# Changing a nanobody's interface with a DUF1922 protein

The target was a DUF1922 domain-containing protein from Methanomicrobiales.

Target sequence: MSTYRVIRCPGCHQFTYTDYYGKWKLCPVCGEVISVRNVPVYLEVDDFSEAEVLIKEVERYLSHTGRLDLTREEVDLIREKYVEWLNGPAA

Starting nanobody, numbered sequentially along the chain: QLQLVESGGGLVQAGGSMRLSCAASGSIENIAMGWHRQAPGKQRELVAAIGRYSTVYDDSVKGRFTISRDNTKNTVYLQMNSLKVEDTAVYYCARIVYYLGRQIYYWGQGTQVTVSS

Structure prediction before any mutation:
Amino acid sequence: MSTYRVIRCPGCHQFTYTDYYGKWKLCPVCGEVISVRNVPVYLEVDDFSEAEVLIKEVERYLSHTGRLDLTREEVDLIREKYVEWLNGPAA
Amino acid sequence: QLQLVESGGGLVQAGGSMRLSCAASGSIENIAMGWHRQAPGKQRELVAAIGRYSTVYDDSVKGRFTISRDNTKNTVYLQMNSLKVEDTAVYYCARIVYYLGRQIYYWGQGTQVTVSS
């Protein structure tokens, strides 16, 4: 069961996350209202710390490349890699 | 402290329409505002919220209710159409802010809406 959804603010475009059952929230950066079902869900994760790590990595990537958003293909790749990580060999 | 005064509530027949107003004592530009309602014996729930660019609606009112604002009058509106008996509640205007990791609500006093069949 996924417990968090990684989403993006429609006002300031910063990434944030909300728990799985959350229907709306204020953006913690700009204060815009976010309807969770009306925005793309980038990834569903089990733990808020995974959401925080993903957000950092994505923001670093977009900043480094000068891009405004991920492509659908990049989002699909992130989802695939997360599933592989969950199902990977025991450490 | 921003003061909020709701008006426009009352008795209306099912299927009817009503417009609620929320007059603020100061600027509401760039402030998240919302309408919530509380029926007897239930928790206060979001009806609609409006930010700078976006709106949010509860599923139970989507397509029937419209939130809007007039920044020049410092007023937020809730247009309620196709009213149902289950819309009966006290409706509260709120300023909604994010502070120290939490959503904080500053409520008005509320206005009663009663929908009769």

All structures and binding outcomes here were predicted by computation, not measured.

1. G51H/Y53R/Q103H was predicted to leave the binder holding the target far less tightly. In the starting design's CDR2, G51 lay against target E32 and V33, and Y53 packed against target G11 and E32. In CDR3, Q103 hydrogen-bonded to the backbone of target L26. The variant had no reliable pose, so its contacts were unknown, and the start remained the running best.

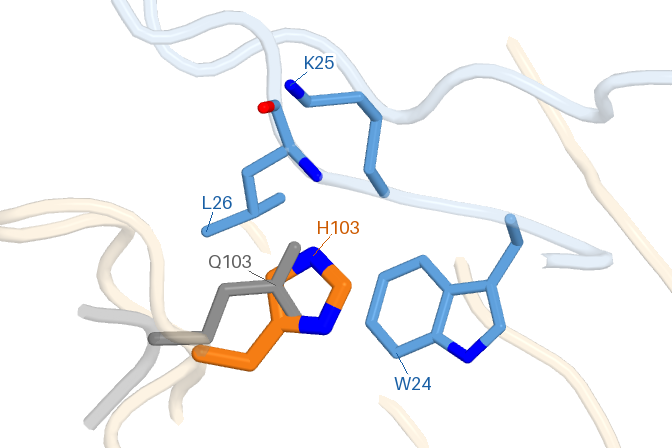
Q103H overlaid on the earlier pose near target W24, K25 and L26, with the old side chain gray, the new orange and target residues blue. Dashes in these pictures mark polar contacts in a single prediction; the text counts only contacts that most of the models share.

2. The model said V56Y/Y98F/Y105W greatly weakened the interface. V56 had nestled against target W24, V33 and S35, Y98 against target L26 and P28, and Y105 against target W24. The variant could not be placed confidently; two larger side chains may have crowded that tryptophan.

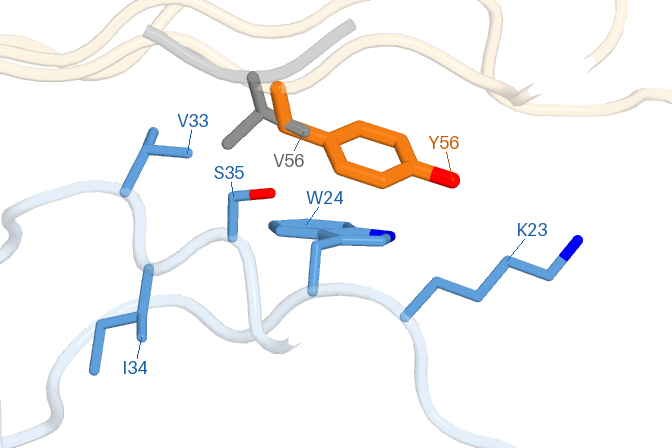
V56Y beside target W24, V33 and S35.

3. The I50L/G51W/Y53T change severely compromised predicted affinity. I50 and G51 had only brushed target V33, and no dependable pose emerged. A glycine's light contact need not mean spare room, and tryptophan plausibly did not fit.

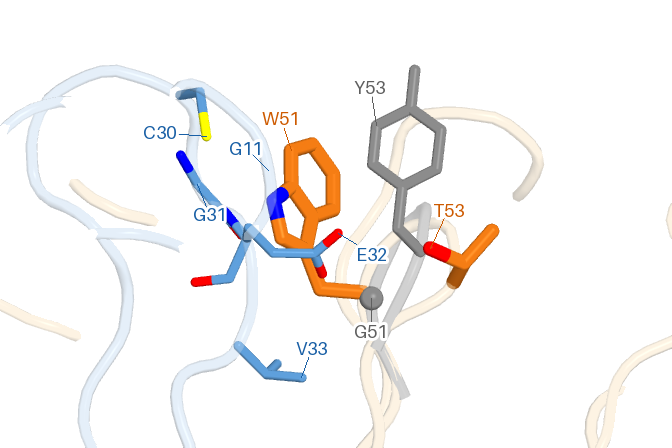
G51W and Y53T on the earlier pose, near target G11, E32 and V33.

4. A32P/A49R/G51D gave a much worse binder in the prediction, with no settled pose. All three small residues had grazed target V33. Charged groups would suit that nonpolar surface poorly, D51 might repel target E32, and proline could distort CDR1.

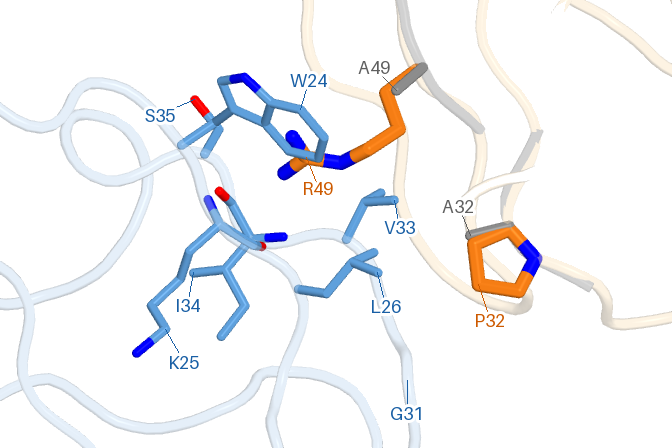
A32P and A49R on the earlier pose, near target W24, L26 and V33.

5. When A49Y/I96F/Y105V was introduced into the running best, modelled binding declined steeply. All three original residues had reached target W24, with I96 also covering target L26. The new pose was uncertain, but adding two rings and removing another may have spoiled the fit around the tryptophan.

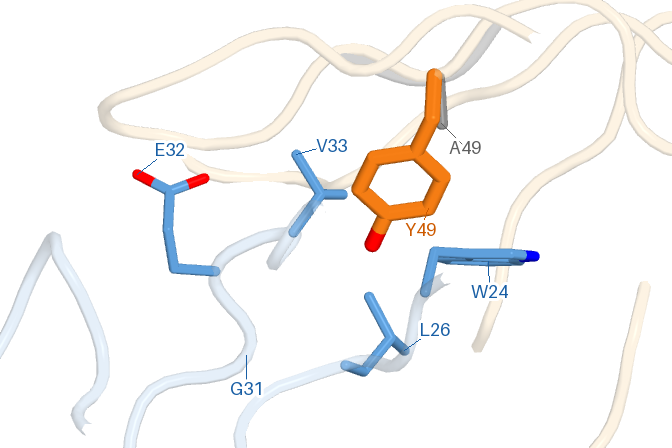
A49Y on the earlier pose, near target W24, L26 and V33.

6. As for G51I/S54N/Q103L, the binder was expected to bind far worse, and its placement was unresolved. S54 had rested against target E32 and made a backbone hydrogen bond to it. Leucine could not supply Q103's side-chain hydrogen bond to target L26, and position 51 again gained bulk.

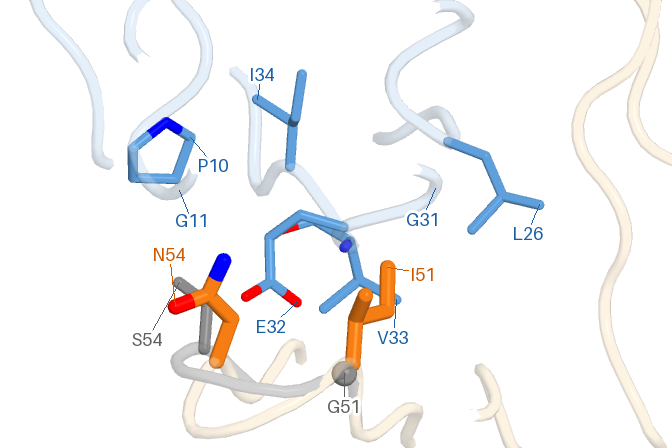
S54N and G51I on the earlier pose, near target E32 and V33.

7. I50W/G51Y/R52K was predicted to loosen binding greatly, leaving no trustworthy pose. R52 had bonded to target E32 through its backbone, which lysine could also do. The two large rings introduced beside target V33 were therefore the likelier cause.

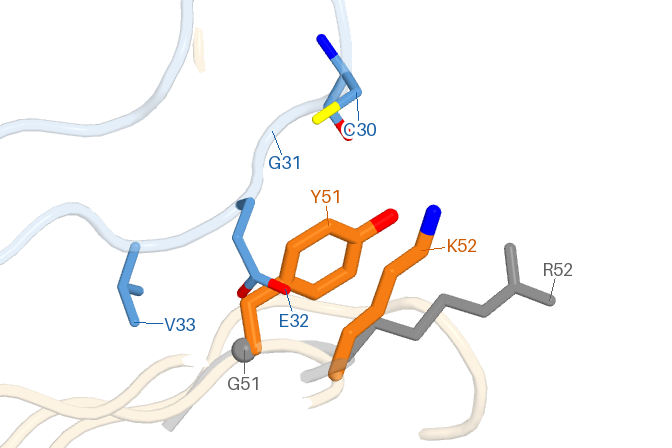
G51Y and R52K on the earlier pose, near target G31, E32 and V33.

8. According to the model, A32I/A49V/I50V weakened the interface, plainly though less severely than the preceding changes. The alanines had lightly touched the patch formed by target W24, L26 and V33. No firm pose emerged, suggesting that even nonpolar replacements could be too bulky there.

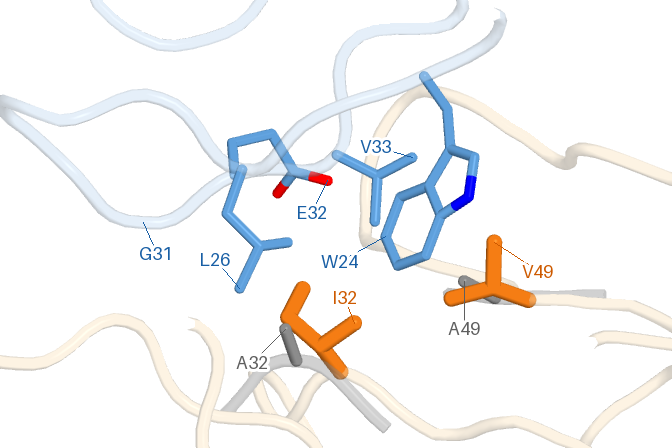
A32I and A49V beside target W24, L26 and V33.

9. The A49Y/G51H/Y105R change sharply reduced computed affinity and left the pose undetermined. Rings replaced two small residues facing target V33, while a flexible cation replaced the tyrosine against target W24. Crowding, lost aromatic packing or both could have been responsible.

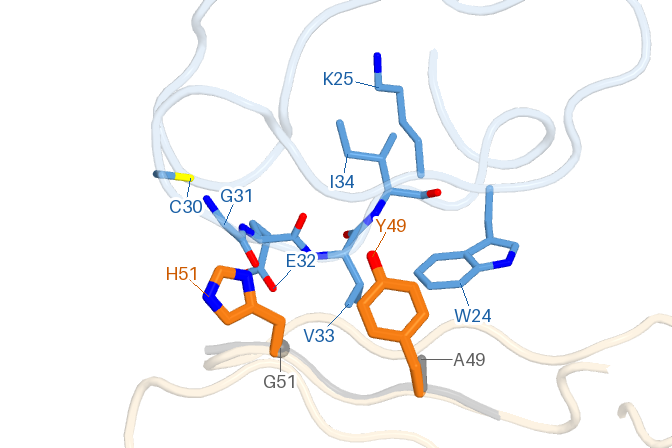
G51H and A49Y on the earlier pose, near target W24, E32 and V33.

10. G51F/Y53G/Y98D made a far poorer predicted binder, with no credible placement. It removed the rings that had met target G11 and E32 (Y53) and target L26 and P28 (Y98). Because G51 was enlarged too, neither removal could be judged separately.

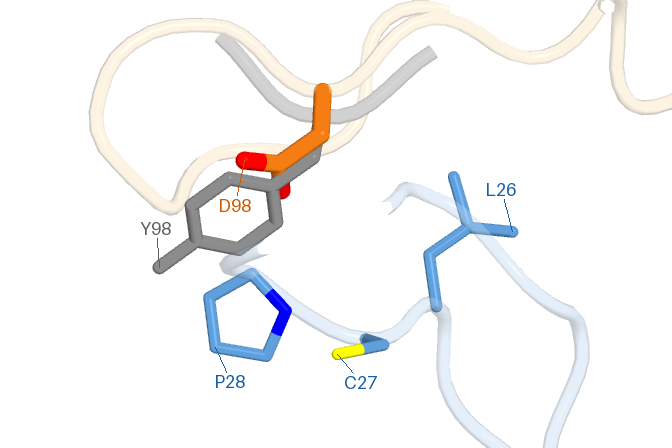
Y98D on the earlier pose, near target L26, C27 and P28.

11. When T55N/I96M/Q103V was introduced, predicted binding held about steady. N55, like threonine, only skimmed target V33 and S35. M96 kept its packing with target W24 but not L26, and V103 touched target L26 without glutamine's hydrogen bond. S54's backbone bond to target E32 and Y105's packing with target W24 also disappeared. New packing, of A49 with target V33 and V56 with target I34, may have compensated. The start remained the running best.

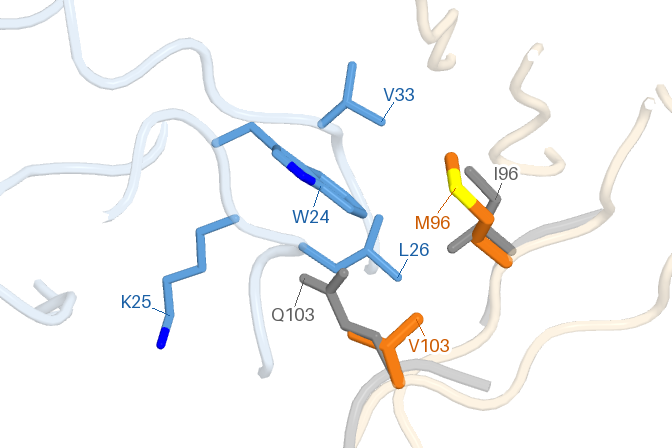
I96M and Q103V beside target W24, K25 and L26.

12. As for Y98D/R102Q/Q103N, the binder ended up binding better in the model. D98 gave up packing with target L26, kept target P28 and formed a salt bridge with target K25. Q102 lightly touched target Y4 and K25, whereas arginine had made no steady contact. The shorter N103 hydrogen-bonded to the backbone of target W24 as well as L26.

Adding an acid and removing a positive charge plausibly suited the target's lysine, although no change was tested alone. Elsewhere, binder A32 gained packing with target L26, A49 gained it with target W24, and S54 added a hydrogen bond to target E32, while Y53 lost its packing with target G11. This became the running best, suggesting that Y98D had not been the main problem in trial 10.

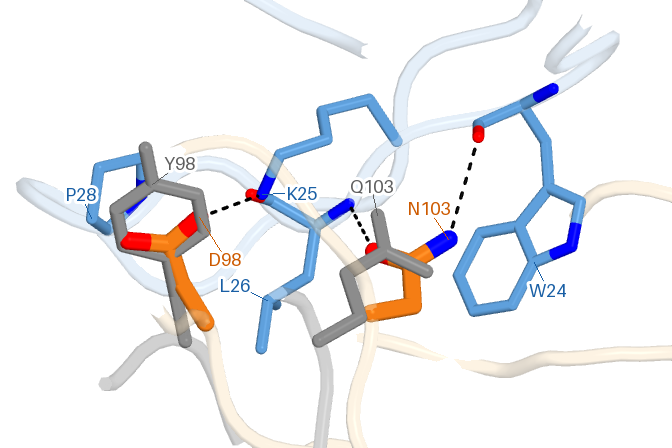
Q103N and Y98D near target W24, K25, L26 and P28, with the old binder overlaid on the new pose.

13. Y53T/V97T/L100N was predicted to leave the binder holding the target more tightly. T53 kept the backbone bond to target E32 and traded tyrosine's packing for another hydrogen bond to it. Binder R52 gained a salt bridge with the same glutamate, and binder K62 no longer sat near the like charge of target R37.

Position 97 still grazed target L26, and position 100 still lay against target F48, so the richer polar network around the glutamate seemed the likeliest explanation. All three changes were carried into the running best.

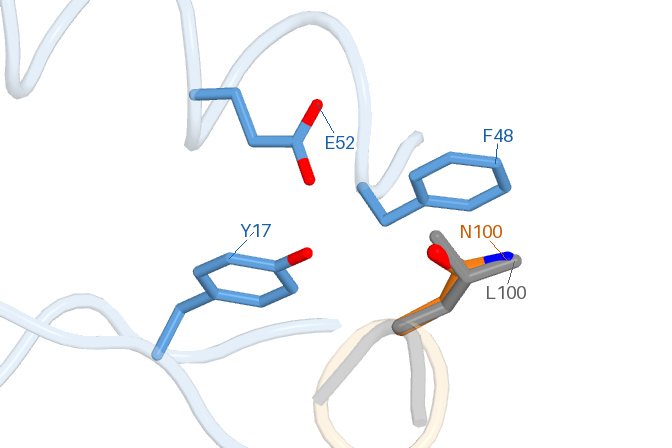
L100N beside target Y17, F48 and E52.

14. The model said T53I/T97I/Y105L weakened the interface greatly. I53 kept only the backbone bond to target E32, and L105 packed against target W24 without the hydrogen bond that Y105 made in the running best. Position 97 remained marginal, while binder R52 lost a backbone bond to target G31. Removing two hydrogen-bonding hydroxyls probably contributed to the loss.

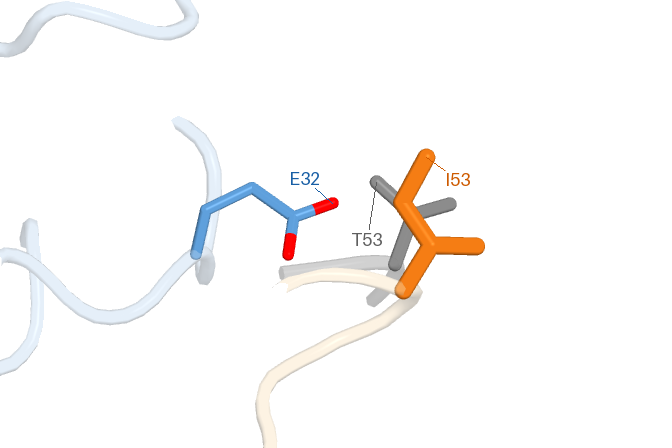
T53I beside target E32.

15. The R52S/V56W/Y105R change badly compromised expected affinity, and no reliable pose remained. Serine could not reproduce R52's salt bridge with target E32, and Y105's ring was gone from beside target W24. Tryptophan at 56, like tyrosine earlier, may have been too large.

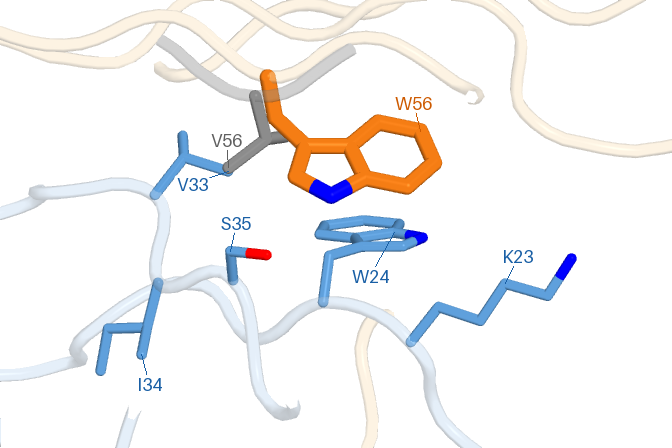
V56W beside target W24, V33 and S35.

16. A49V/Q102D/N103D yielded a much worse modelled binder, without a definite pose. Aspartate lacks the amide donor that N103 may have offered the backbone of target W24 and L26. D102 might also have repelled target D19, and valine might have crowded A49's contact with target W24.

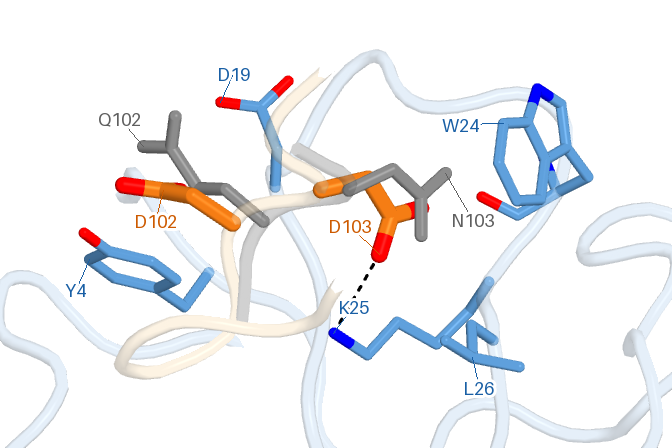
N103D and Q102D beside target D19, W24, K25 and L26.

17. When I50L/V56A/Y105L was made in the running best, predicted binding fell sharply. Position 50 still just brushed target V33. A56 retained only a slight touch there, losing valine's packing with target W24, V33 and S35, and L105 again lacked the hydrogen bond to target W24. Both losses plausibly loosened the hold on the tryptophan.

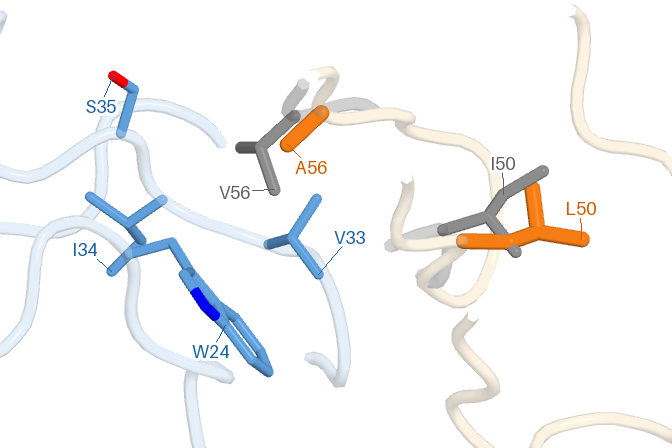
V56A and I50L beside target W24, V33 and S35.

18. As for G51H/Q102E/N103P, binding was computed to be far worse, with no convincing pose. Histidine added bulk where glycine had approached target G31, E32 and V33. E102 put an acid near target D19, and proline removed N103's hydrogen-bonding amide.

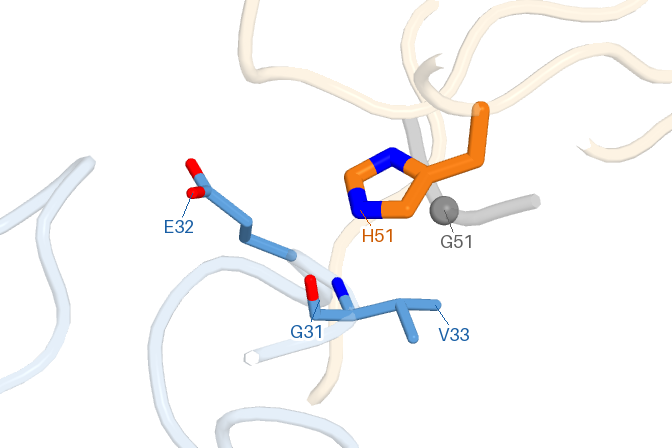
G51H beside target G31, E32 and V33.

19. T53Y/N100G/N103Q was predicted to leave binding much looser. Restoring Y53 and Q103 cost a hydrogen bond to target E32 and another to the backbone of target W24. G100 lost the packing with target F48 and merely grazed target Y17. Binder R52 also lost both links to target E32, and G101 its backbone bond to target D19. This was consistent with a preference for short polar residues at 53 and 103, though glycine's flexibility could have contributed.

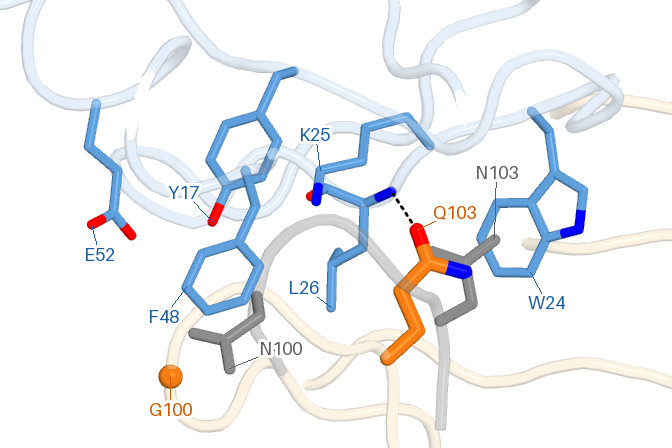
N103Q and N100G beside target Y17, W24, L26 and F48.

The overall best design came from trial 13. It carried Y53T/V97T/Y98D/L100N/R102Q/Q103N and was predicted to bind far better than the start, with a confidently modelled interface.

Final sequence: QLQLVESGGGLVQAGGSMRLSCAASGSIENIAMGWHRQAPGKQRELVAAIGRTSTVYDDSVKGRFTISRDNTKNTVYLQMNSLKVEDTAVYYCARITDYNGQNIYYWGQGTQVTVSS

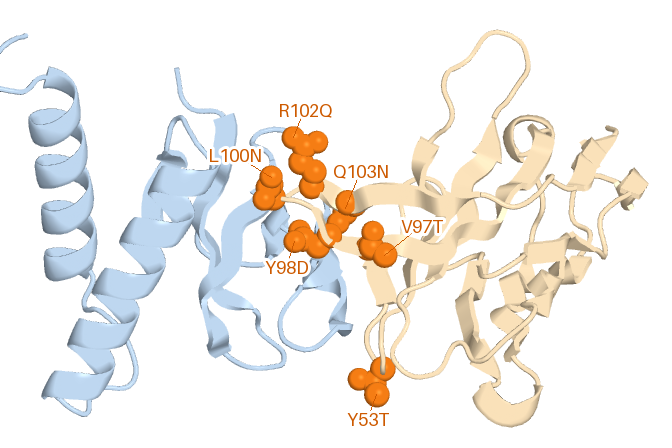
The final complex, with the target pale blue, the binder pale orange and side chains that differ from the start as orange spheres.

The predictions favored a binder that surrounded target E32 with polar partners: arginine at 52 for a salt bridge, and small hydroxyl residues at 53 and 54 for hydrogen bonds. In CDR3 they favored aspartate at 98 opposite target K25 and asparagine at 103 against the backbone of target W24 and L26. N100 and G101 reached target F48 and D19, while framework D59 paired with target R37.

The nonpolar patch of target W24, L26 and V33 was best matched by alanines at binder 32 and 49, medium aliphatic residues at 46, 56 and 96, and a tyrosine at 105 that both packed and hydrogen-bonded.

Because changes always came in threes, these preferences remained inferences. Within that limit, the predictions argued against giving G51 a side chain, enlarging A49, making V56 larger or smaller, replacing Y105, or removing the hydrogen-bonding groups of T53 and N103.